The target is the post-segregation killing protein PndC from Enterobacteriaceae: MFRTVYCHLHGEPTWNGRILHTHYATGQLAEALVEHGDIRCLGPRCDKPAGHTLQNPVDGVTAYYGRDSGFRMDSEAREYRSFREAIATESTEEVRFHYVFIDGYWKVMYRTPEGWKMKALALALRRCPK

The starting design is a 65-residue minibinder: RDFARFLLLSGEAAGALPPSEARELQLEALSEILEHFGVPDPDATIERFRADPAYPRRFWERDND

Backbone model:
């Protein structure tokens, strides 16, 4: 089973990739990250401190469309039986990156003229300017 | 706008399974991923992943761009 969420802002490796690599580097942390469904803005922590809302987010805290809104939103994580099904369904035109946690670390999928490709997130980050 | 999806194998990190069963679930998912990207001889690659725990990281760190 693959569990998937959307992240609206800052999807490129130099932003979301660095946060995932630095702050969500274990399976327990990755599971905690996706537990509350779709994300507007990724931050280093994903707990809910007092006063944290989608409209008034606490700095450095992940903002969830469902958990952190003042009303119910249909934003739950989606589950797929296969990797192929997950990618086929979730690769809309607007999605430029998939970050995949398996085998103990993040990998990043990115678009090329030949289609989607995958490599270790750490490799992608080593090749990016600061 | 650079939108993203975060995907993870459910239950992989929870430690709810015996280590050998968790590993077989990972290898099944990795086999599917290798097939998705058209890796030649995915069964041989999976057997190497099984035999050498350090090889999967080297496999995904190769630069093919």
């Amino acid at each position: 089973m693959f569990r998937t969420v959307y992240c609206h802002l800052h999807g490129e490796p130099t932003w979301n990739g660095r946060i995932l690599h630095t702050h969500y580097a274990t399976g327990q942390l990755a599971e905690a990250l996706v537990e509350h469904g779709d994300i507007r803005c990724l931050g280093p922590r994903c707990d809910k401190p007092a006063g944290h809302t989608l409209q008034n987010p606490v700095d450095g805290v992940t903002a969830y469309y469902g958990r952190d809104s003042g009303f119910r939103m249909d934003s739950e994580a989606r589950e797929y039986r296969s990797f192929r099904e997950a990618i086929a369904t979730e690769s809309t035109e607007e999605v430029r990156f998939h970050y995949v946690f398996i085998d103990g670390y993040w990998k990043v999928m990115y678009r090329t003229p030949e289609g989607w490709k995958m490599k270790a997130l750490a490799l992608a980050l080593r090749r990016c300017p600061k | 706008r650079d939108f993203a999806r975060f995907l993870l194998l459910s239950g992989e990190a929870a430690g709810a399974l015996p280590p050998s069963e968790a590993r077989e679930l990972q290898l099944e998912a990795l086999s599917e991923i290798l097939e998705h990207f058209g890796v030649p001889d995915p069964d041989a690659t999976i057997e190497r992943f099984r035999a050498d725990p350090a090889y999967p990281r080297r496999f995904w760190e190769r630069d093919n761009d």

The binder's strand, residues 3 to 9, pairs with target strands around Val5 and Tyr99. Its first helix lies against target Phe83 and Ile102, and its C-terminal region reaches target Met118 and Arg127. Nothing here is measured: all structures and effects on binding are computed. Each variant mutates the baseline, meaning the best binder so far.

Is binding preserved in E32T/H36I, where binder Glu32 contacts target Ser82, Phe83 and Arg84, and binder His36 also touches that phenylalanine? No, it is predicted to fall. The variant cannot be placed reliably, so losing the glutamate's hydrogen bonds to the target backbone is only a possible cause.

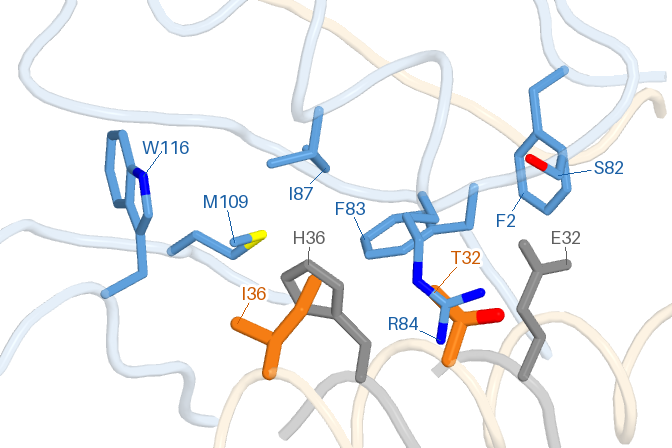
E32T/H36I near target Phe83 and Arg84, with old side chains gray, new ones orange and target residues blue. These views use one predicted model apiece and draw its polar contacts as dashes; the text follows the consensus of the predictions, so the two can differ.

What follows from A4E/L9A, given that the alanine sits against target Gly11 and Tyr99, and the leucine against target Phe2 and Ile102? Predicted binding drops sharply. No dependable structure emerges, though crowding at position 4 and lost hydrophobic contact at position 9 are both plausible.

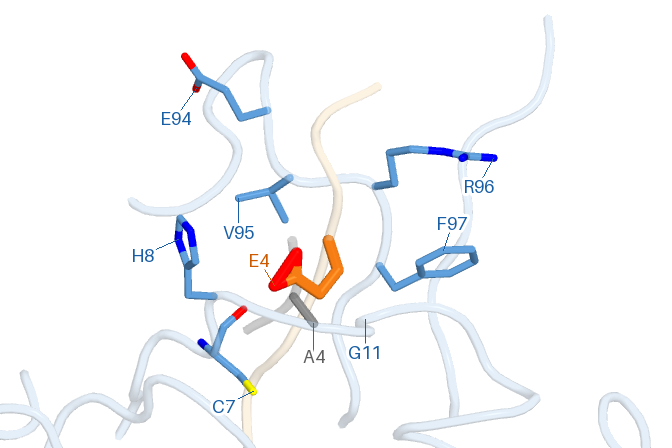
A4E laid onto the earlier pose, near target Cys7, Gly11 and Phe97.

Should we expect a boost from F6L, which replaces a ring nestled among target Val5, Leu20, Leu33, Ile39 and Leu42? No, expect little change, so the baseline stays. Leucine loses target Ile39 and Leu42, among others, but reaches Val34, apparently filling enough of this hydrophobic pocket.

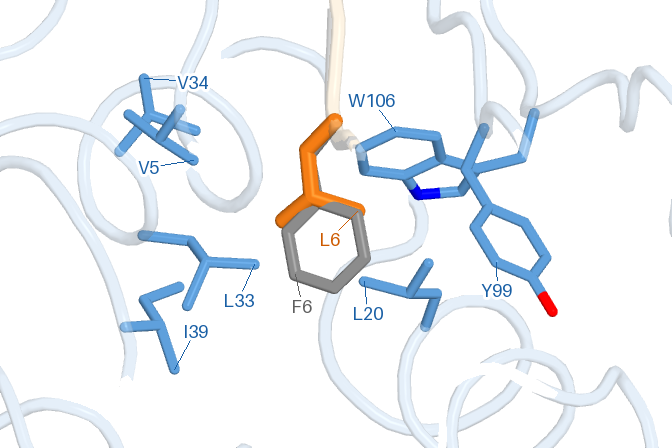
F6L among target Val5, Leu20, Leu33 and Val34.

Does binding survive A4M/E32H, which changes the alanine beside target Gly11 and the glutamate beside target Phe83? It is predicted to weaken. The binder's placement is uncertain, and either mutation could be responsible.

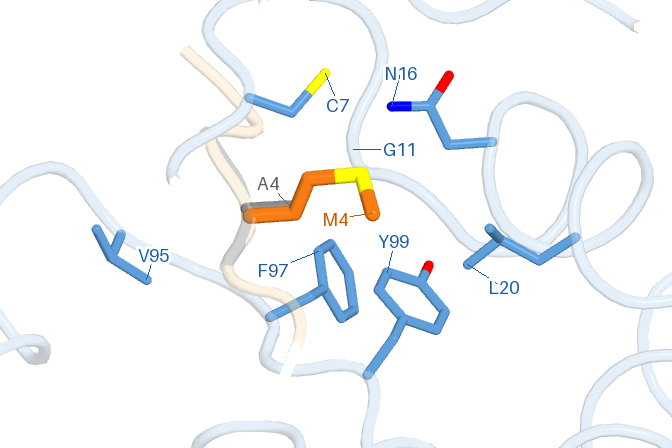
A4M near target Cys7, Gly11 and Tyr99.

What is the consequence of R5W/E32V, where the arginine forms a salt bridge with target Glu90 and the glutamate hydrogen-bonds to the target backbone? Computed binding is greatly reduced. Neither new side chain can make those interactions, but without a trustworthy structure that explanation is tentative.

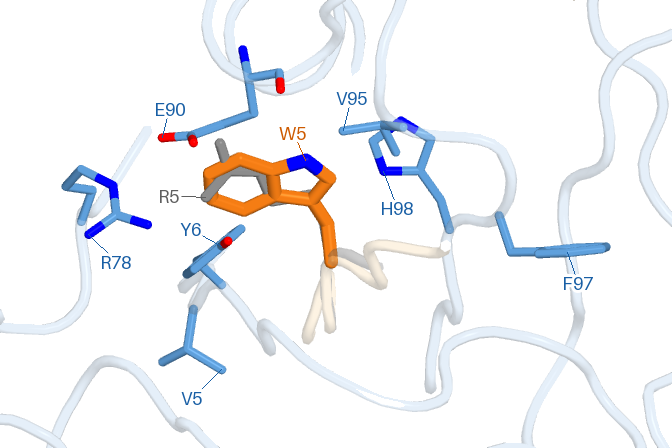
R5W near target Tyr6, Glu90 and His98.

Would F37W help, enlarging a ring that rests against target Phe83, Met109, Trp116 and Met118? No, expect a decline. The new contacts are unresolved; tryptophan may be too bulky for this patch.

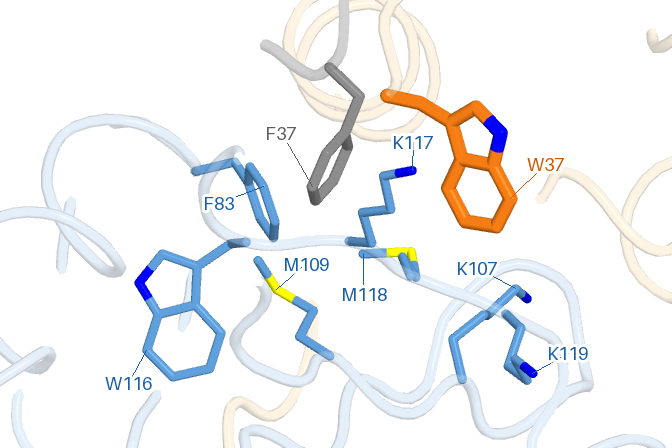
F37W near target Phe83, Met109 and Trp116.

Is binding preserved in Q26S, which shortens a first-helix glutamine that only grazes target Ile102 and Asp103? Preserved and improved, by prediction, and this becomes the baseline. Serine settles against target Asp103, although binder Ile33 loses touch with target Ile102. A short side chain probably fits here more easily.

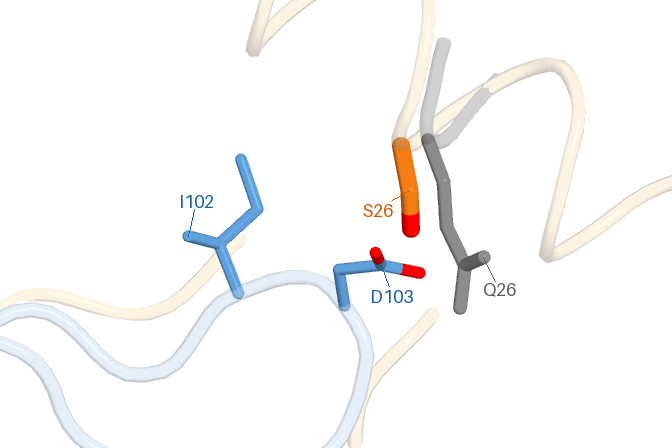
Q26S beside target Ile102 and Asp103.

What does A29L do, one helical turn along, where alanine touches target Phe2? It greatly reduces predicted binding. No reliable arrangement is found, but the helix may sit too close to the target to admit leucine.

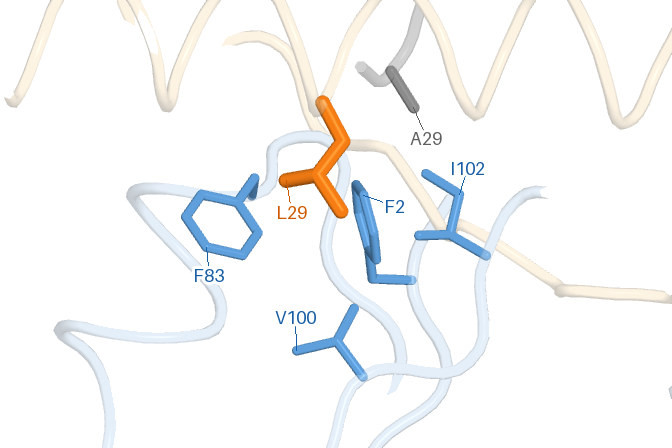
A29L laid onto the earlier pose, near target Phe2, Phe83 and Ile102.

Should we expect a gain from F37I/E61D, changing the ring beside target Phe83 and Trp116 and the glutamate paired with target Arg126? Yes, a gain is predicted, and both mutations carry forward. Isoleucine gives up target Phe83 but keeps Met109 and Trp116 through Met118, while aspartate loses the salt bridge in this model. Contacts also shift along the binder's strand, and none of this clearly explains the gain.

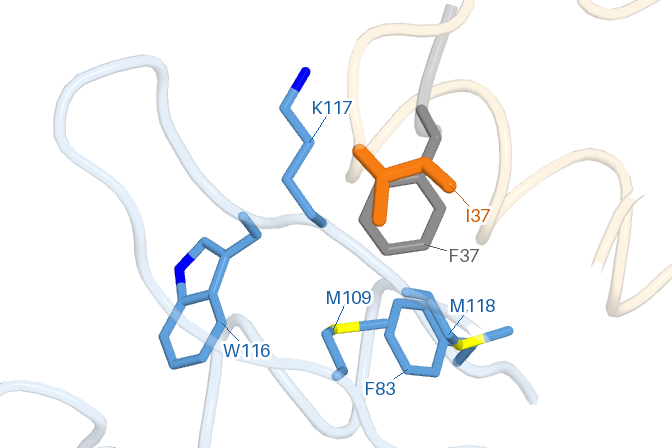
F37I near target Met109, Trp116 and Met118.

Does binding hold in L8I/R57K, where the leucine touches target Ala30, Glu31 and Val34, and the arginine brushes target Tyr105? No, modelled binding is reduced. Isoleucine loses target Ala30 and Glu31, and its backbone hydrogen bond moves from target Arg3 to Val5, while lysine stays peripheral. A shift in strand pairing may be the cost.

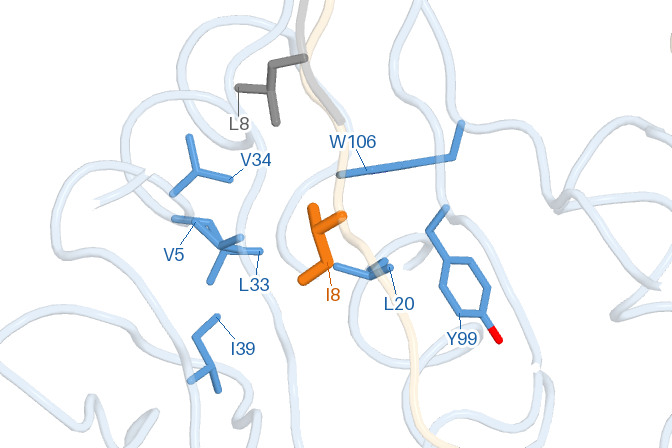
L8I near target Val5, Val34 and Trp106, with the old binder laid onto the new pose.

What comes of D2T/L30Y, where the aspartate pairs with target Arg96 but lies near the like-charged Glu12, and the leucine touches target Ile102? Predicted binding is enhanced, and the pair joins the baseline. Threonine trades the salt bridge for contact with target Gly11, Glu12 and Phe97, while tyrosine hydrogen-bonds to target Asp103 and Lys107. Relief of repulsion, the new polar contacts, or both could account for it.

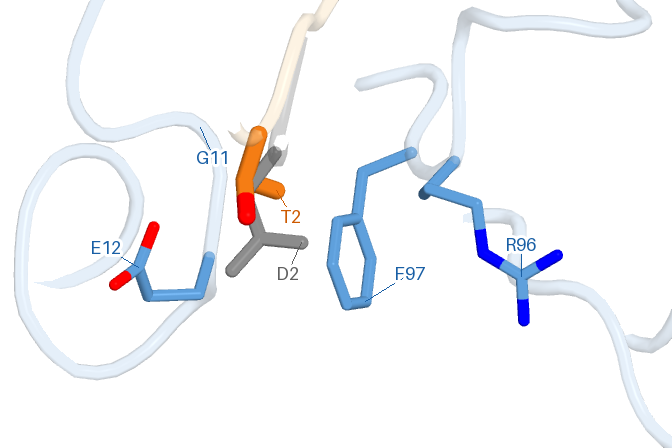
D2T near target Gly11, Glu12, Arg96 and Phe97.

Would A4E alone boost binding, replacing the methyl group tucked against target Gly11, Phe97 and Tyr99? No, expect a decline. Glutamate gains hydrogen bonds to target Asn16 and the Gly11 backbone, yet binder Thr2, Phe3 and Phe6 each lose contact. Fitting a larger, charged group here probably costs more than those bonds repay.

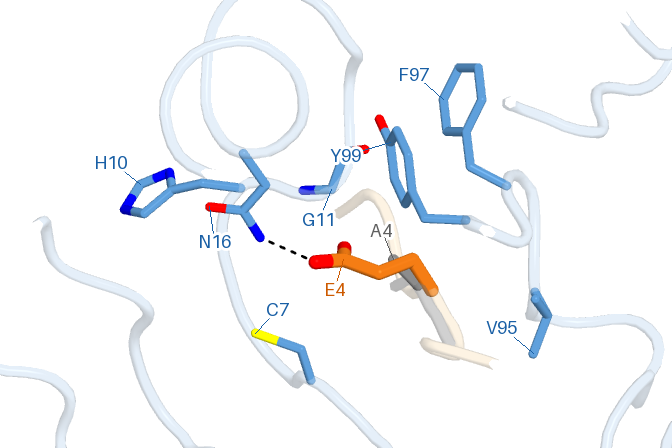
A4E among target Gly11, Asn16, Phe97 and Tyr99.

Is binding preserved in L9R/W60Q, where the leucine meets target Phe2 and Ile102, and the tryptophan meets target Lys107, Met118 and Ala120? No, it is predicted to fall steeply. Arginine retains the leucine's partners, whereas glutamine loses the tryptophan's and merely skims target Leu123. That suggests the large ring matters, though a charge in the hydrophobic site at position 9 could also hurt.

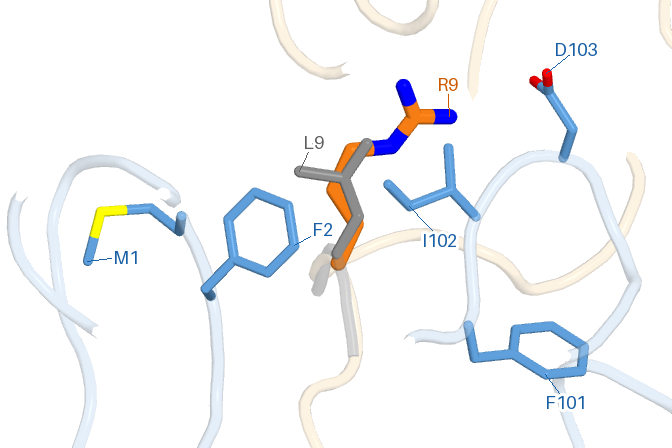
L9R near target Phe2, Phe101 and Ile102.

How does T2D/A4D affect binding, with both original residues lying against target Gly11 and Phe97? Computed binding is reduced. Binder Asp2 loses its backbone hydrogen bond and sits near the negative charge of target Glu12, while binder Asp4 bonds to target Asn16 but loses Phe97. This region seems ill suited to added acids.

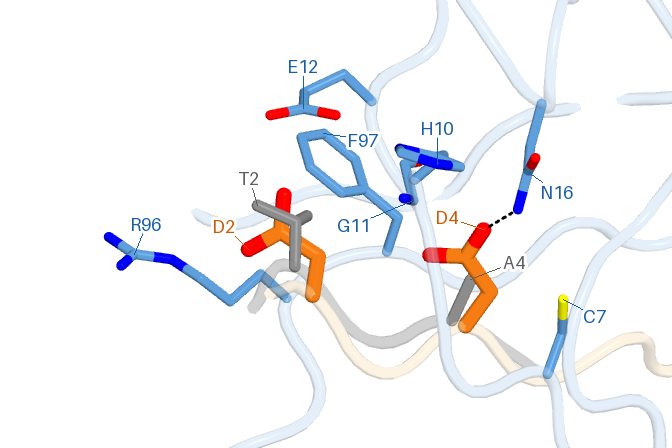
T2D/A4D near target Gly11, Glu12 and Asn16.

Should R5M/F6Y strengthen binding, changing the arginine paired with target Glu90 and the ring in the pocket around target Leu20? No, expect about the same, and the baseline stands. Methionine keeps the backbone pairing and much of the packing, and tyrosine adds a hydrogen bond to target Asn16. That bond, or less repulsion from target Arg78, may offset the lost salt bridge.

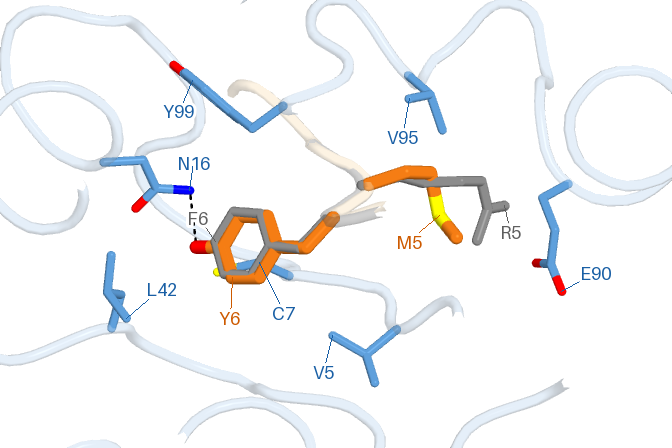
R5M/F6Y near target Asn16, Glu90 and Tyr99.

Is binding preserved in S26A, given that the serine now hydrogen-bonds to target Asp103? Yes, it is essentially preserved in the prediction, and serine stays. Alanine makes only glancing contact with target Ile102 and Asp103, so serine's advantage over glutamine probably reflects size more than hydrogen bonding.

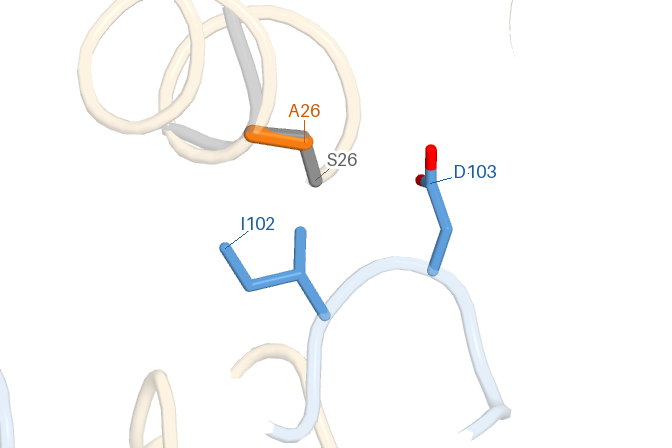
S26A beside target Ile102 and Asp103.

What results from F3Y/L7F, where the phenylalanine lies against target Tyr6 and His8, and the leucine against target Phe2, Thr4 and Phe83? Predicted binding is about unaltered, and neither mutation is kept. Tyrosine holds the same partners, while binder Phe7 exchanges target Phe83 for Ala86, Ile87 and Val100. Both sites appear to have room for the extra bulk.

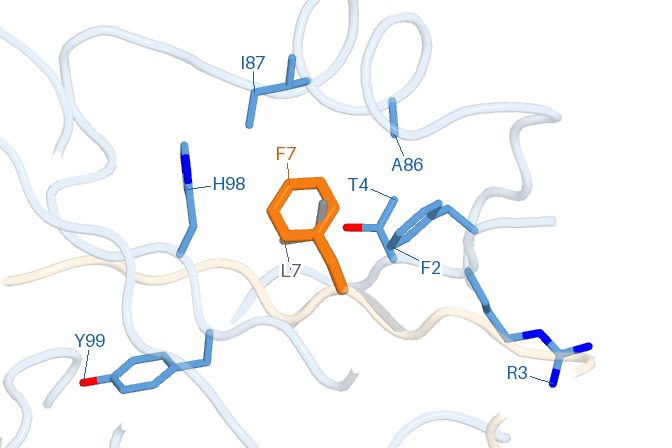
L7F near target Phe2, Ala86, Ile87 and His98.

The best design overall carries D2T/Q26S/L30Y/F37I/E61D, has a confidently modelled interface, and is predicted to bind far better than the start: RTFARFLLLSGEAAGALPPSEARELSLEAYSEILEHIGVPDPDATIERFRADPAYPRRFWDRDND

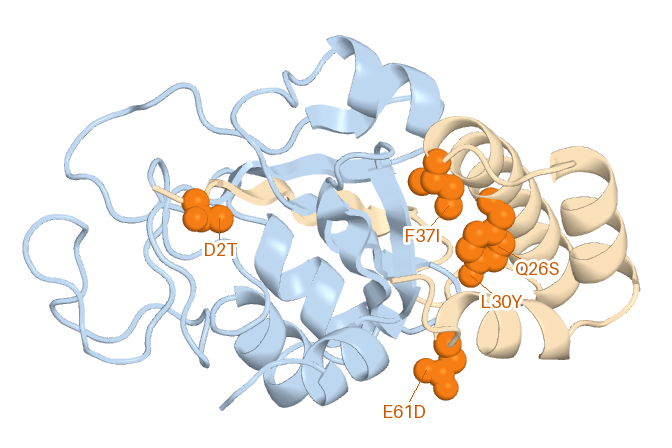
The final complex, with the target pale blue, the binder pale orange and side chains that differ from the start as orange spheres.

So what does PndC want from a binder? The predictions favor a strand paired along both edges, with small Ala4, a hydrophobic or aromatic residue at position 6, and leucines at 8 and 9. Neutral threonine at binder position 2 is favored over aspartate, although it is only tested alongside other mutations. In the binder's first helix, they favor small residues at 26 and 29 and keeping Glu32; Tyr30 and Ile37 each belong to a favorable pair. Toward the tail, binder Trp60 appears worth keeping against target Lys107 and Met118.

The predictions argue against acids or bulk at binder position 4, leucine at 29 and tryptophan at 37. Where space seems tight, they favor a side chain that fits over one that merely adds hydrogen bonds.